A binder to this site on small ribosomal subunit protein uS19 from Chlamydia felis has to cover nonpolar side chains that sit among charged ones. The site is a helix and its adjoining loop, where leucine, alanine and methionine neighbor lysine, arginine and glutamate. Shielding the first group from water is generally favorable, while burying the second is costly without polar partners. Every structure and binding effect described here is computed, not measured.

Target sequence: MGRSLRKGPFVDHSLIKKVRAMNLLEKKAPIKTWSRRSMITPEMIGHTFEVHNGKKFLTVFVSETMVGHKLGEFSPTRMFKSHPVKKG

Starting minibinder, 94 residues: ESRAERVIRIIAAMSPRELIETLRAIGEVIRMLEPLQPEALRELDRRVRRLIRFVERNGPDAEITGRALAPIIDRFQEAMREAEEEEAEEHHHQ

Predicted structure:
């Protein structure tokens, strides 16, 4: 009898295989992804992702302190900037 | 730590399915970059495909796979350096 099964955090398989490929190749090209719900794992540290926010890709550099968060937390659908300037 | 030792350590942490998926992803990266160094990267793509078939038939031994993969990575890095040098030379002369 095995241990009770627990669901771990979600990590998109298509994303993690690209991360692993880049790590093995020692290639640090940006990785495009739509997987906002993926948990940031230690394997992702030092990689740059282009994470889709529903409208465009936003660049996210992953540091150690971001592990455990979701990629989408760093690619918001709403940009908090100075108010947009619109002609009258 | 040598490249082979690093590669073995990394793939030993993978499940058999994860290893095969990762090898396929390596092939995708090589094919995407093929125009930069066509002959070298086409040969590397063939070597990766052969390694995938070997792993599918014989199981995912981390030491065997890592020792086969390390020289592929060496050649990949060399090809990337050669591509950078060719771009620099194109810029140097009128």
């Amino acid at each position: 009898m095995g241990r009770s099964l627990r669901k771990g955090p979600f990590v998109d398989h298509s994303l993690i295989k690209k991360v692993r490929a880049m790590n093995l190749l020692e290639k640090k090209a940006p990785i495009k992804t739509w997987s906002r719900r993926s948990m940031i794992t230690p394997e992702m540290i030092g990689h740059t992702f282009e994470v889709h926010n529903g409208k465009k890709f936003l660049t996210v550099f992953v540091s150690e302190t971001m592990v455990g968060h979701k990629l989408g937390e760093f690619s918001p659908t709403r940009m908090f900037k100075s108010h947009p300037v619109k002609k009258g | 730590e040598s490249r082979a030792e690093r590669v073995i350590r990394i793939i030993a942490a993978m499940s058999p399915r994860e290893l095969i998926e990762t090898l396929r992803a390596i092939g995708e990266v090589i094919r995407m970059l093929e125009p930069l160094q066509p002959e070298a990267l086409r040969e590397l793509d063939r070597r990766v495909r052969r390694l995938i078939r070997f792993v599918e038939r014989n199981g995912p031994d981390a030491e065997i796979t890592g020792r086969a993969l390390a020289p592929i990575i060496d050649r990949f890095q060399e090809a990337m350096r050669e591509a950078e040098e060719e771009e620099a030379e194109e810029h140097h002369h009128q």

At the start, V7, I10 and I11 of binder helix 1 gather around target L24, while binder R3 and R6 form salt bridges with target E26. Binder helix 2 lies along the target helix, and binder helix 4 reaches the stretch from target L24 to K27. Each mutant is made from, and compared with, the best design so far, called the parent.

Of the parent and the Q77F mutant, the better predicted binder is the parent, by far. Binder Q77, in helix 4, hydrogen bonds to the backbone of target L25 and E26. Phenylalanine rests against the same residues but cannot make those bonds, and the salt bridge from binder R3 to target E26 also disappears. Covering polar groups with a nonpolar ring is a plausible cause of the loss.

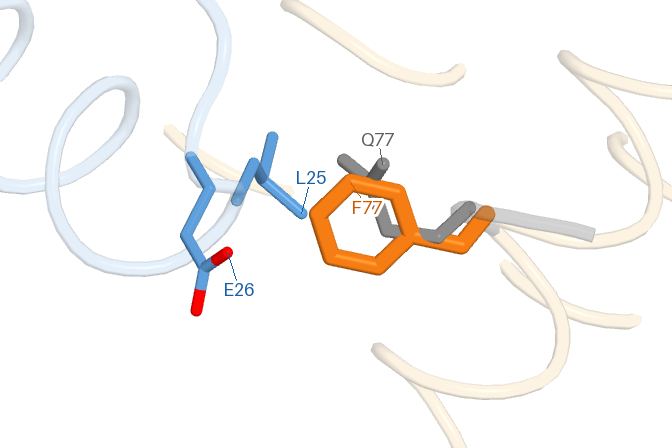
Q77F beside target L25 and E26, with the old side chain gray, the new one orange and target residues blue. Only one of the repeated predictions is pictured each time, with dashes for its possible hydrogen bonds; the text counts only contacts that most of the models share.

As a variant of the parent, Q77K is predicted to be an about equally effective binder. Lysine also gives up the backbone hydrogen bonds, but it forms a salt bridge with target E26, which suggests that one polar interaction can replace another here. Binder F76 loses touch with target K27 in both this mutant and Q77F, so that loss cannot explain their difference. The parent keeps Q77.

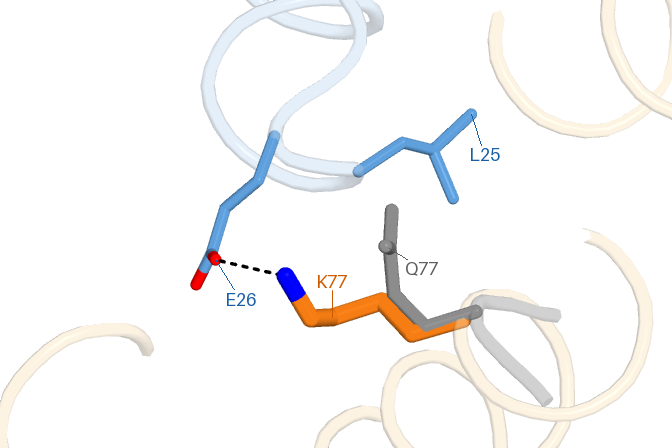
Q77K shown with target L25 and E26.

The T65I mutant is expected to bind less avidly than the parent. Neither side chain at this helix 4 position holds a steady contact with the target. Elsewhere, binder R17 comes near the like charge of target K7, and packing is lost between binder R6 and target E26 and between binder F76 and target K27. The effect appears indirect, and the contacts do not show how it arises.

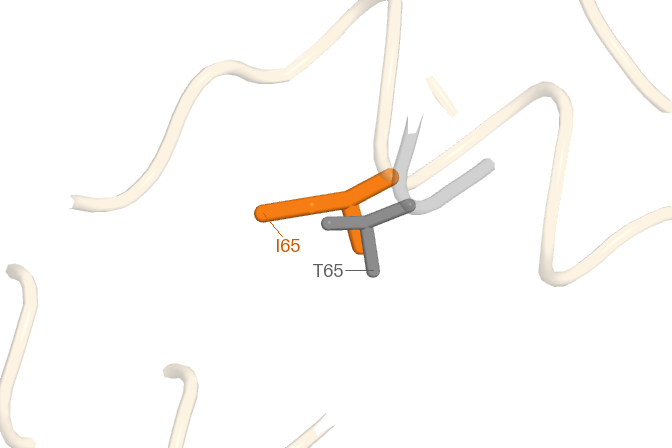
T65I, with no target residue close enough to draw.

Where R17D is made, predicted affinity is essentially preserved. This helix 2 position has no lasting target contact with either charge, which probably explains why it tolerates the reversal. Binder E28 gains a salt bridge with target K17 and binder R6 loses its packing against target E26, with no clear net effect. The starting design remains the parent.

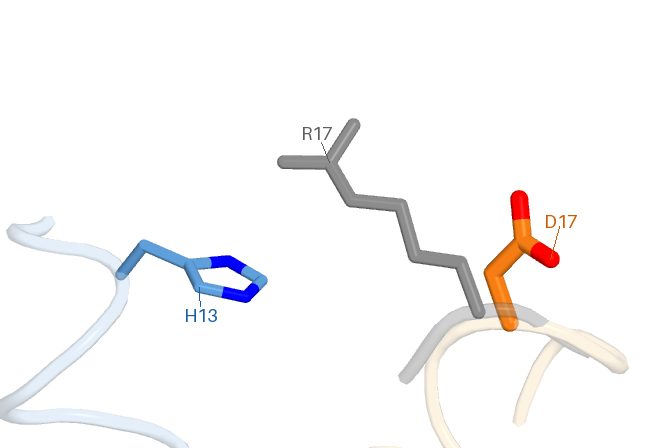
R17D shown with target H13.

Between the parent and M32R, the better predicted binder is the mutant. Position 32 is in helix 2, and neither methionine nor arginine engages the target steadily. Arginine generally suits a water-exposed helix surface, but the contacts are unchanged and do not explain the gain. M32R is carried forward as the new parent.

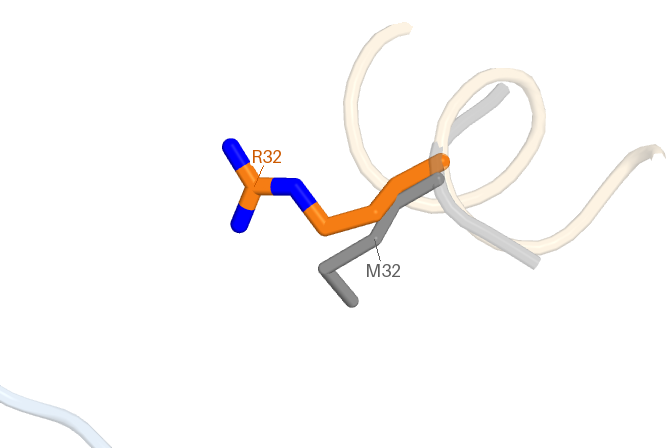
M32R, with no target residue within drawing range.

As a variant of this new parent, I8V is computed to bind about equally well. The substitution removes a little bulk from a helix 1 residue that has no stable target partner before or after. Binder E21 picks up target H13, while binder M14 loses target R20 and binder I73 loses target L24. The substitution is not kept.

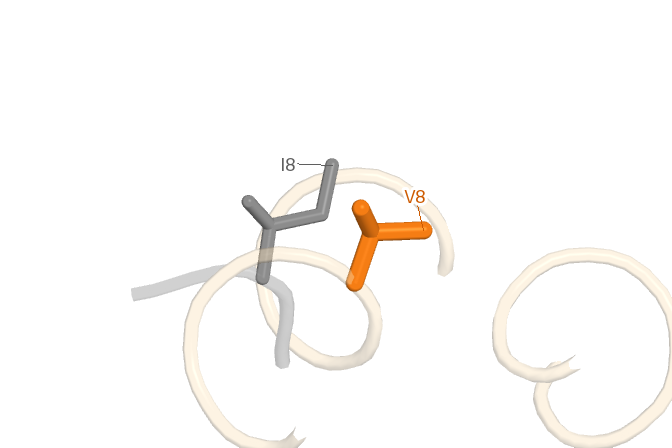
I8V, with no target residue near enough to show.

The I10H mutant is expected to bind about as well as the parent. Histidine takes over the contact that isoleucine makes from helix 1 to target L24, so this position does not seem to require an aliphatic side chain. Nearby, binder I11 loses target L24 and binder R6 loses its hydrogen bond to the backbone of target N23, without an evident net cost. The parent keeps I10.

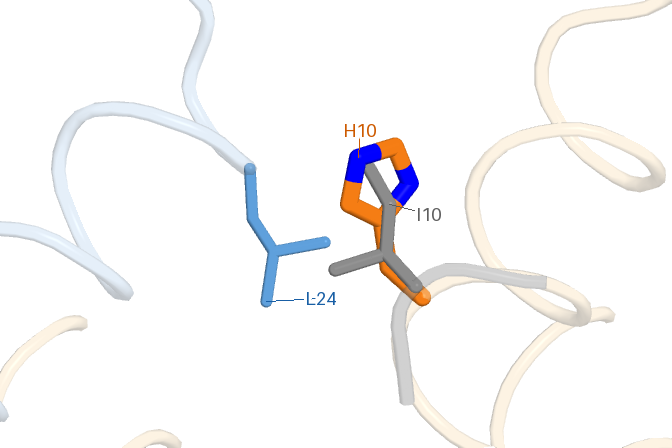
I10H next to target L24.

Where T22E is made, predicted affinity slips. Binder T22, in helix 2, lies against target R20. Glutamate keeps that contact, reaches target K17 and hydrogen bonds to the backbone of target A21. However, binder R6 loses its links to target N23 and E26, and binder R32 approaches the like charge of target K18. The longer, charged side chain may gain its local contacts at the expense of the fit elsewhere.

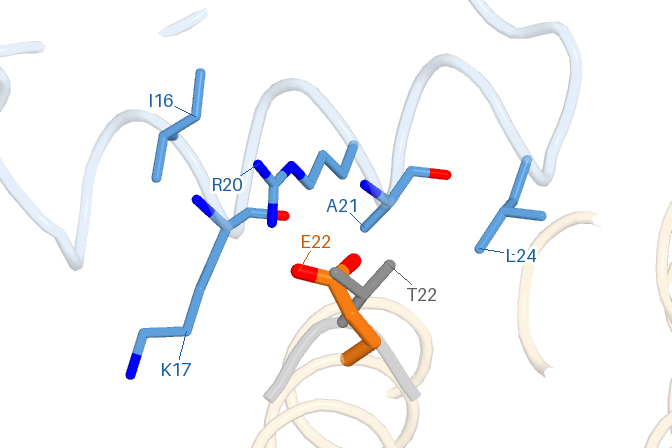
T22E among target I16, K17, R20, A21 and L24.

Of the parent and T22V+V29I+I73V+E86R, neither is clearly the better predicted binder. In helix 2, V22 adds target K17 and A21 to its contact with target R20, and I29 adds target A21 and M22 to its contact with target L25. In helix 4, V73 loses target L24, and R86 has no steady partner. Gains and losses may cancel, but this mutant cannot separate them. The parent is unchanged.

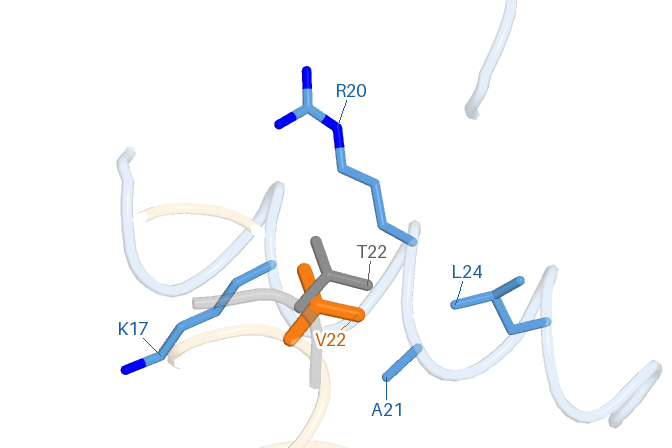
T22V with target K17, R20, A21 and L24.

As a variant of the parent, M14W+T22D+V29S+Q77L is predicted to be a far weaker binder. In the parent, loop residue M14 and helix 2 residue T22 touch target R20, V29 touches target L25, and Q77 hydrogen bonds to that leucine's backbone. The mutant cannot be placed reliably on the target, so its contacts are unknown. Added bulk, a new charge and swapped polarities could each contribute, and no single substitution can be blamed.

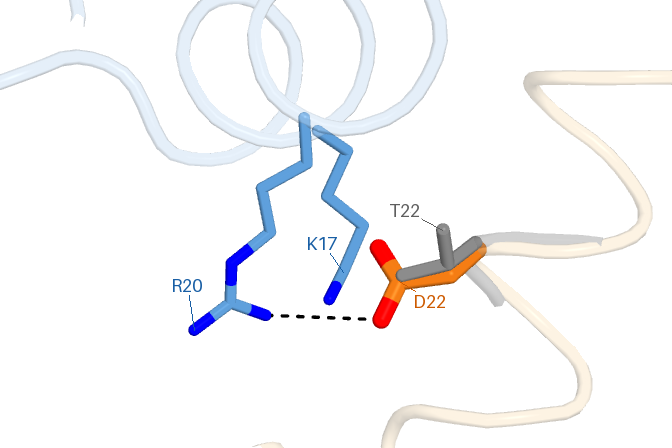
T22D with target K17 and R20, the old binder laid onto the new pose.

The V29I mutant is expected to bind more avidly than the parent. Valine at this helix 2 position reaches only target L25. Isoleucine, larger by one carbon, also reaches target A21 and M22, and binder L33 comes into contact with target K27. Fuller coverage of the nonpolar patch is the likely reason. The result also suggests that the companions of V29I masked its benefit in the earlier combination. V29I joins M32R in the parent.

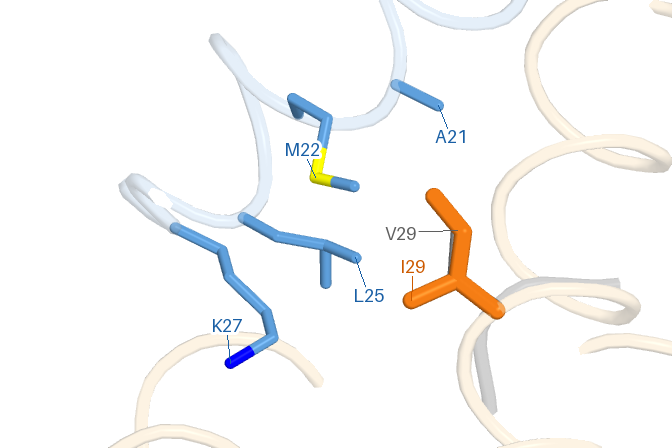
V29I with target A21, M22, L25 and K27.

Where I26V is made, computed affinity slips slightly. Binder I26, a turn away from I29 in helix 2, touches target A21, L24 and L25. The shorter valine no longer reaches target L24, and binder T22 loses a contact with target A21. Thinner nonpolar packing would account for a small penalty, perhaps softened by a new hydrogen bond from binder R6 to target N23. The parent stays as it is.

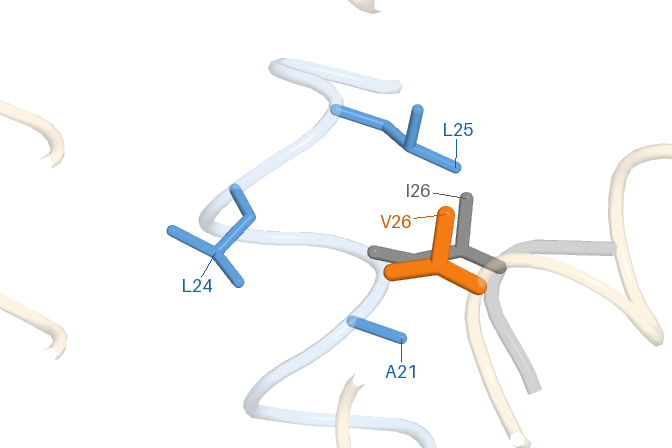
I26V beside target A21, L24 and L25.

Of the parent and I29V+T65V+A88E+H91E, the better predicted binder is the parent. Returning to valine at position 29 gives up target A21, although target M22 and L25 stay in reach. The three helix 4 positions have no steady target contact before or after. The decline agrees with the isolated V29I result, but the other substitutions may contribute, particularly since T65I is also unfavorable without a direct contact.

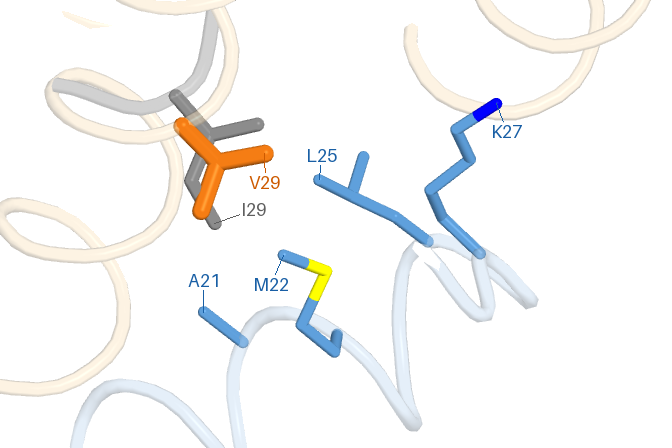
I29V with target A21, M22, L25 and K27.

As a variant of the parent, E18D is modelled as a similarly effective binder. Binder E18, in helix 2, forms a salt bridge with target R20, and the shorter aspartate maintains it. The long, flexible arginine can presumably meet either carboxylate. Binder R32 moves near target K18 without an apparent net penalty. The parent keeps E18.

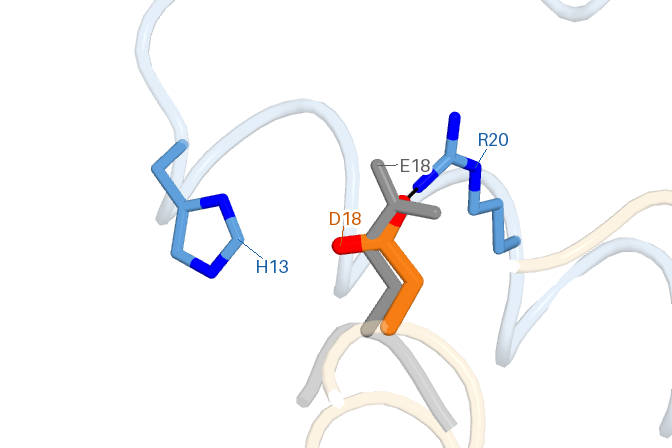
E18D shown with target H13 and R20.

The I10V+I26V+L33Y+E87A mutant is expected to bind slightly more avidly than the parent. Binder V10 still meets target L24, V26 again loses it, and position 87 in helix 4 remains without a steady contact. In helix 2, Y33 replaces leucine against target K27, where an aromatic ring could suit the lysine's hydrocarbon stem. Since I26V alone is slightly unfavorable, the other substitutions probably compensate, though none can be singled out. All four are carried into the new parent.

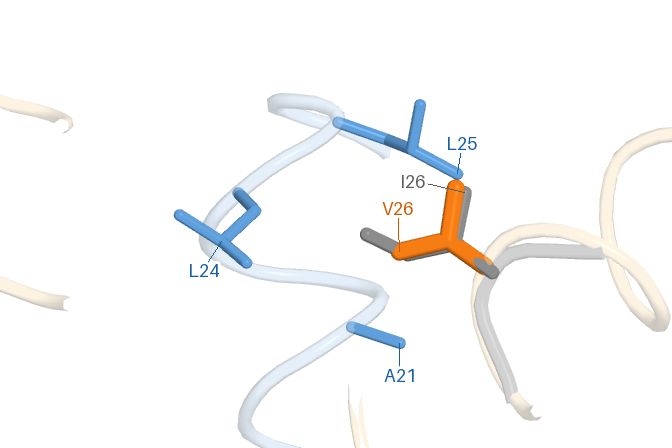
I26V, from the combined mutant, with target A21, L24 and L25.

Where V10T+E39R+N58H+I73V is made, predicted affinity holds about level. Threonine, similar in shape to valine, keeps position 10 against target L24. Binder V73 here retains both target L24 and L25, and the helix 3 positions 39 and 58 form no persistent target contacts. An interface with the same contacts fits the neutral result, and the parent is retained.

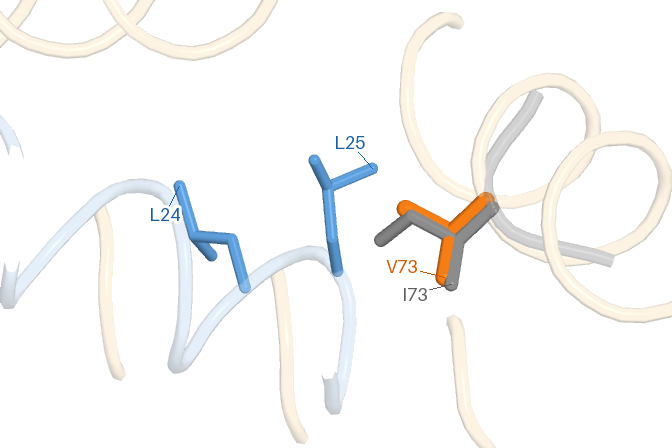
I73V next to target L24 and L25.

Between the parent and T22W, the parent is by far the better predicted binder. Threonine fits against target R20 and A21, and tryptophan spreads further, onto target K17 and L24. Other helix 2 residues gain contacts too, but binder R6 loses its salt bridge with target E26, binder V10 loses target L24, and binder M14 loses target R20. As with T22E, a larger residue here seems to disturb the seating of helix 1.

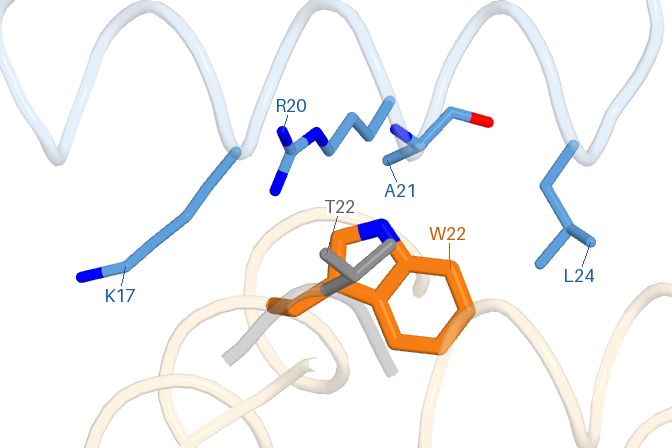
T22W among target K17, R20, A21 and L24.

As a variant of the parent, R3Y+V7L+I73R+Q77N is computed to be a much weaker binder. Binder Y3 trades the salt bridge with target E26 for simple contact and a hydrogen bond to the backbone of target L24. Binder L7 still touches that leucine, but V10 and R73 do not. R73 instead pairs with target E26, bringing a charge beside nonpolar target L25. Binder N77 keeps the backbone hydrogen bond to target L25 and loses the one to target E26. Poorer coverage of target L24 and the rearranged polar contacts are plausible causes that cannot be separated here.

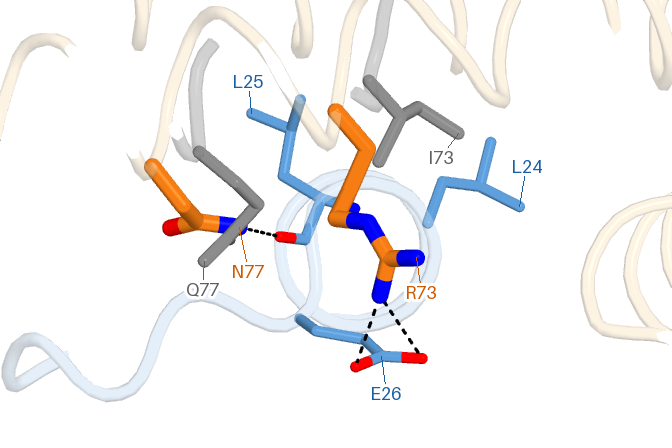
I73R and Q77N with target L24, L25 and E26.

The best design overall is the parent that carries I10V+I26V+V29I+M32R+L33Y+E87A relative to the start. It is predicted to bind far better than the starting design, and its interface is modelled with confidence.

Final sequence: ESRAERVIRVIAAMSPRELIETLRAVGEIIRRYEPLQPEALRELDRRVRRLIRFVERNGPDAEITGRALAPIIDRFQEAMREAEEEAAEEHHHQ

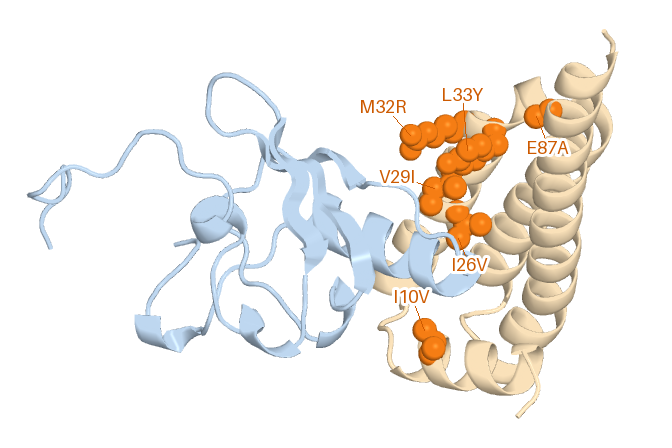
The whole final complex, with the target pale blue, the binder pale orange and side chains that differ from the start as orange spheres.

The predictions favor a binder that covers target A21, M22, L24 and L25 with nonpolar side chains, supplied here by binder positions 7, 10, 26, 29, 73 and 76. Isoleucine is preferred to valine at 29, and slightly so at 26 when tested alone, while position 10 also accepts histidine or, in combination, threonine. Binder F76 and Y33 lie against target K27, although the tyrosine's own contribution is not isolated. Arginine is favored over methionine at 32 for reasons the contacts do not reveal.

Around that patch, the favored designs give the target's polar groups partners: arginines at binder positions 3 and 6 for target E26, either acidic residue at 18 for target R20, and at 77 a glutamine for the target backbone or a lysine for target E26. Binder position 22 is best kept small and uncharged, like threonine. The predictions argue against phenylalanine at 77 and against bulky or acidic residues at 22, where extra local contacts can come at the cost of the wider interface.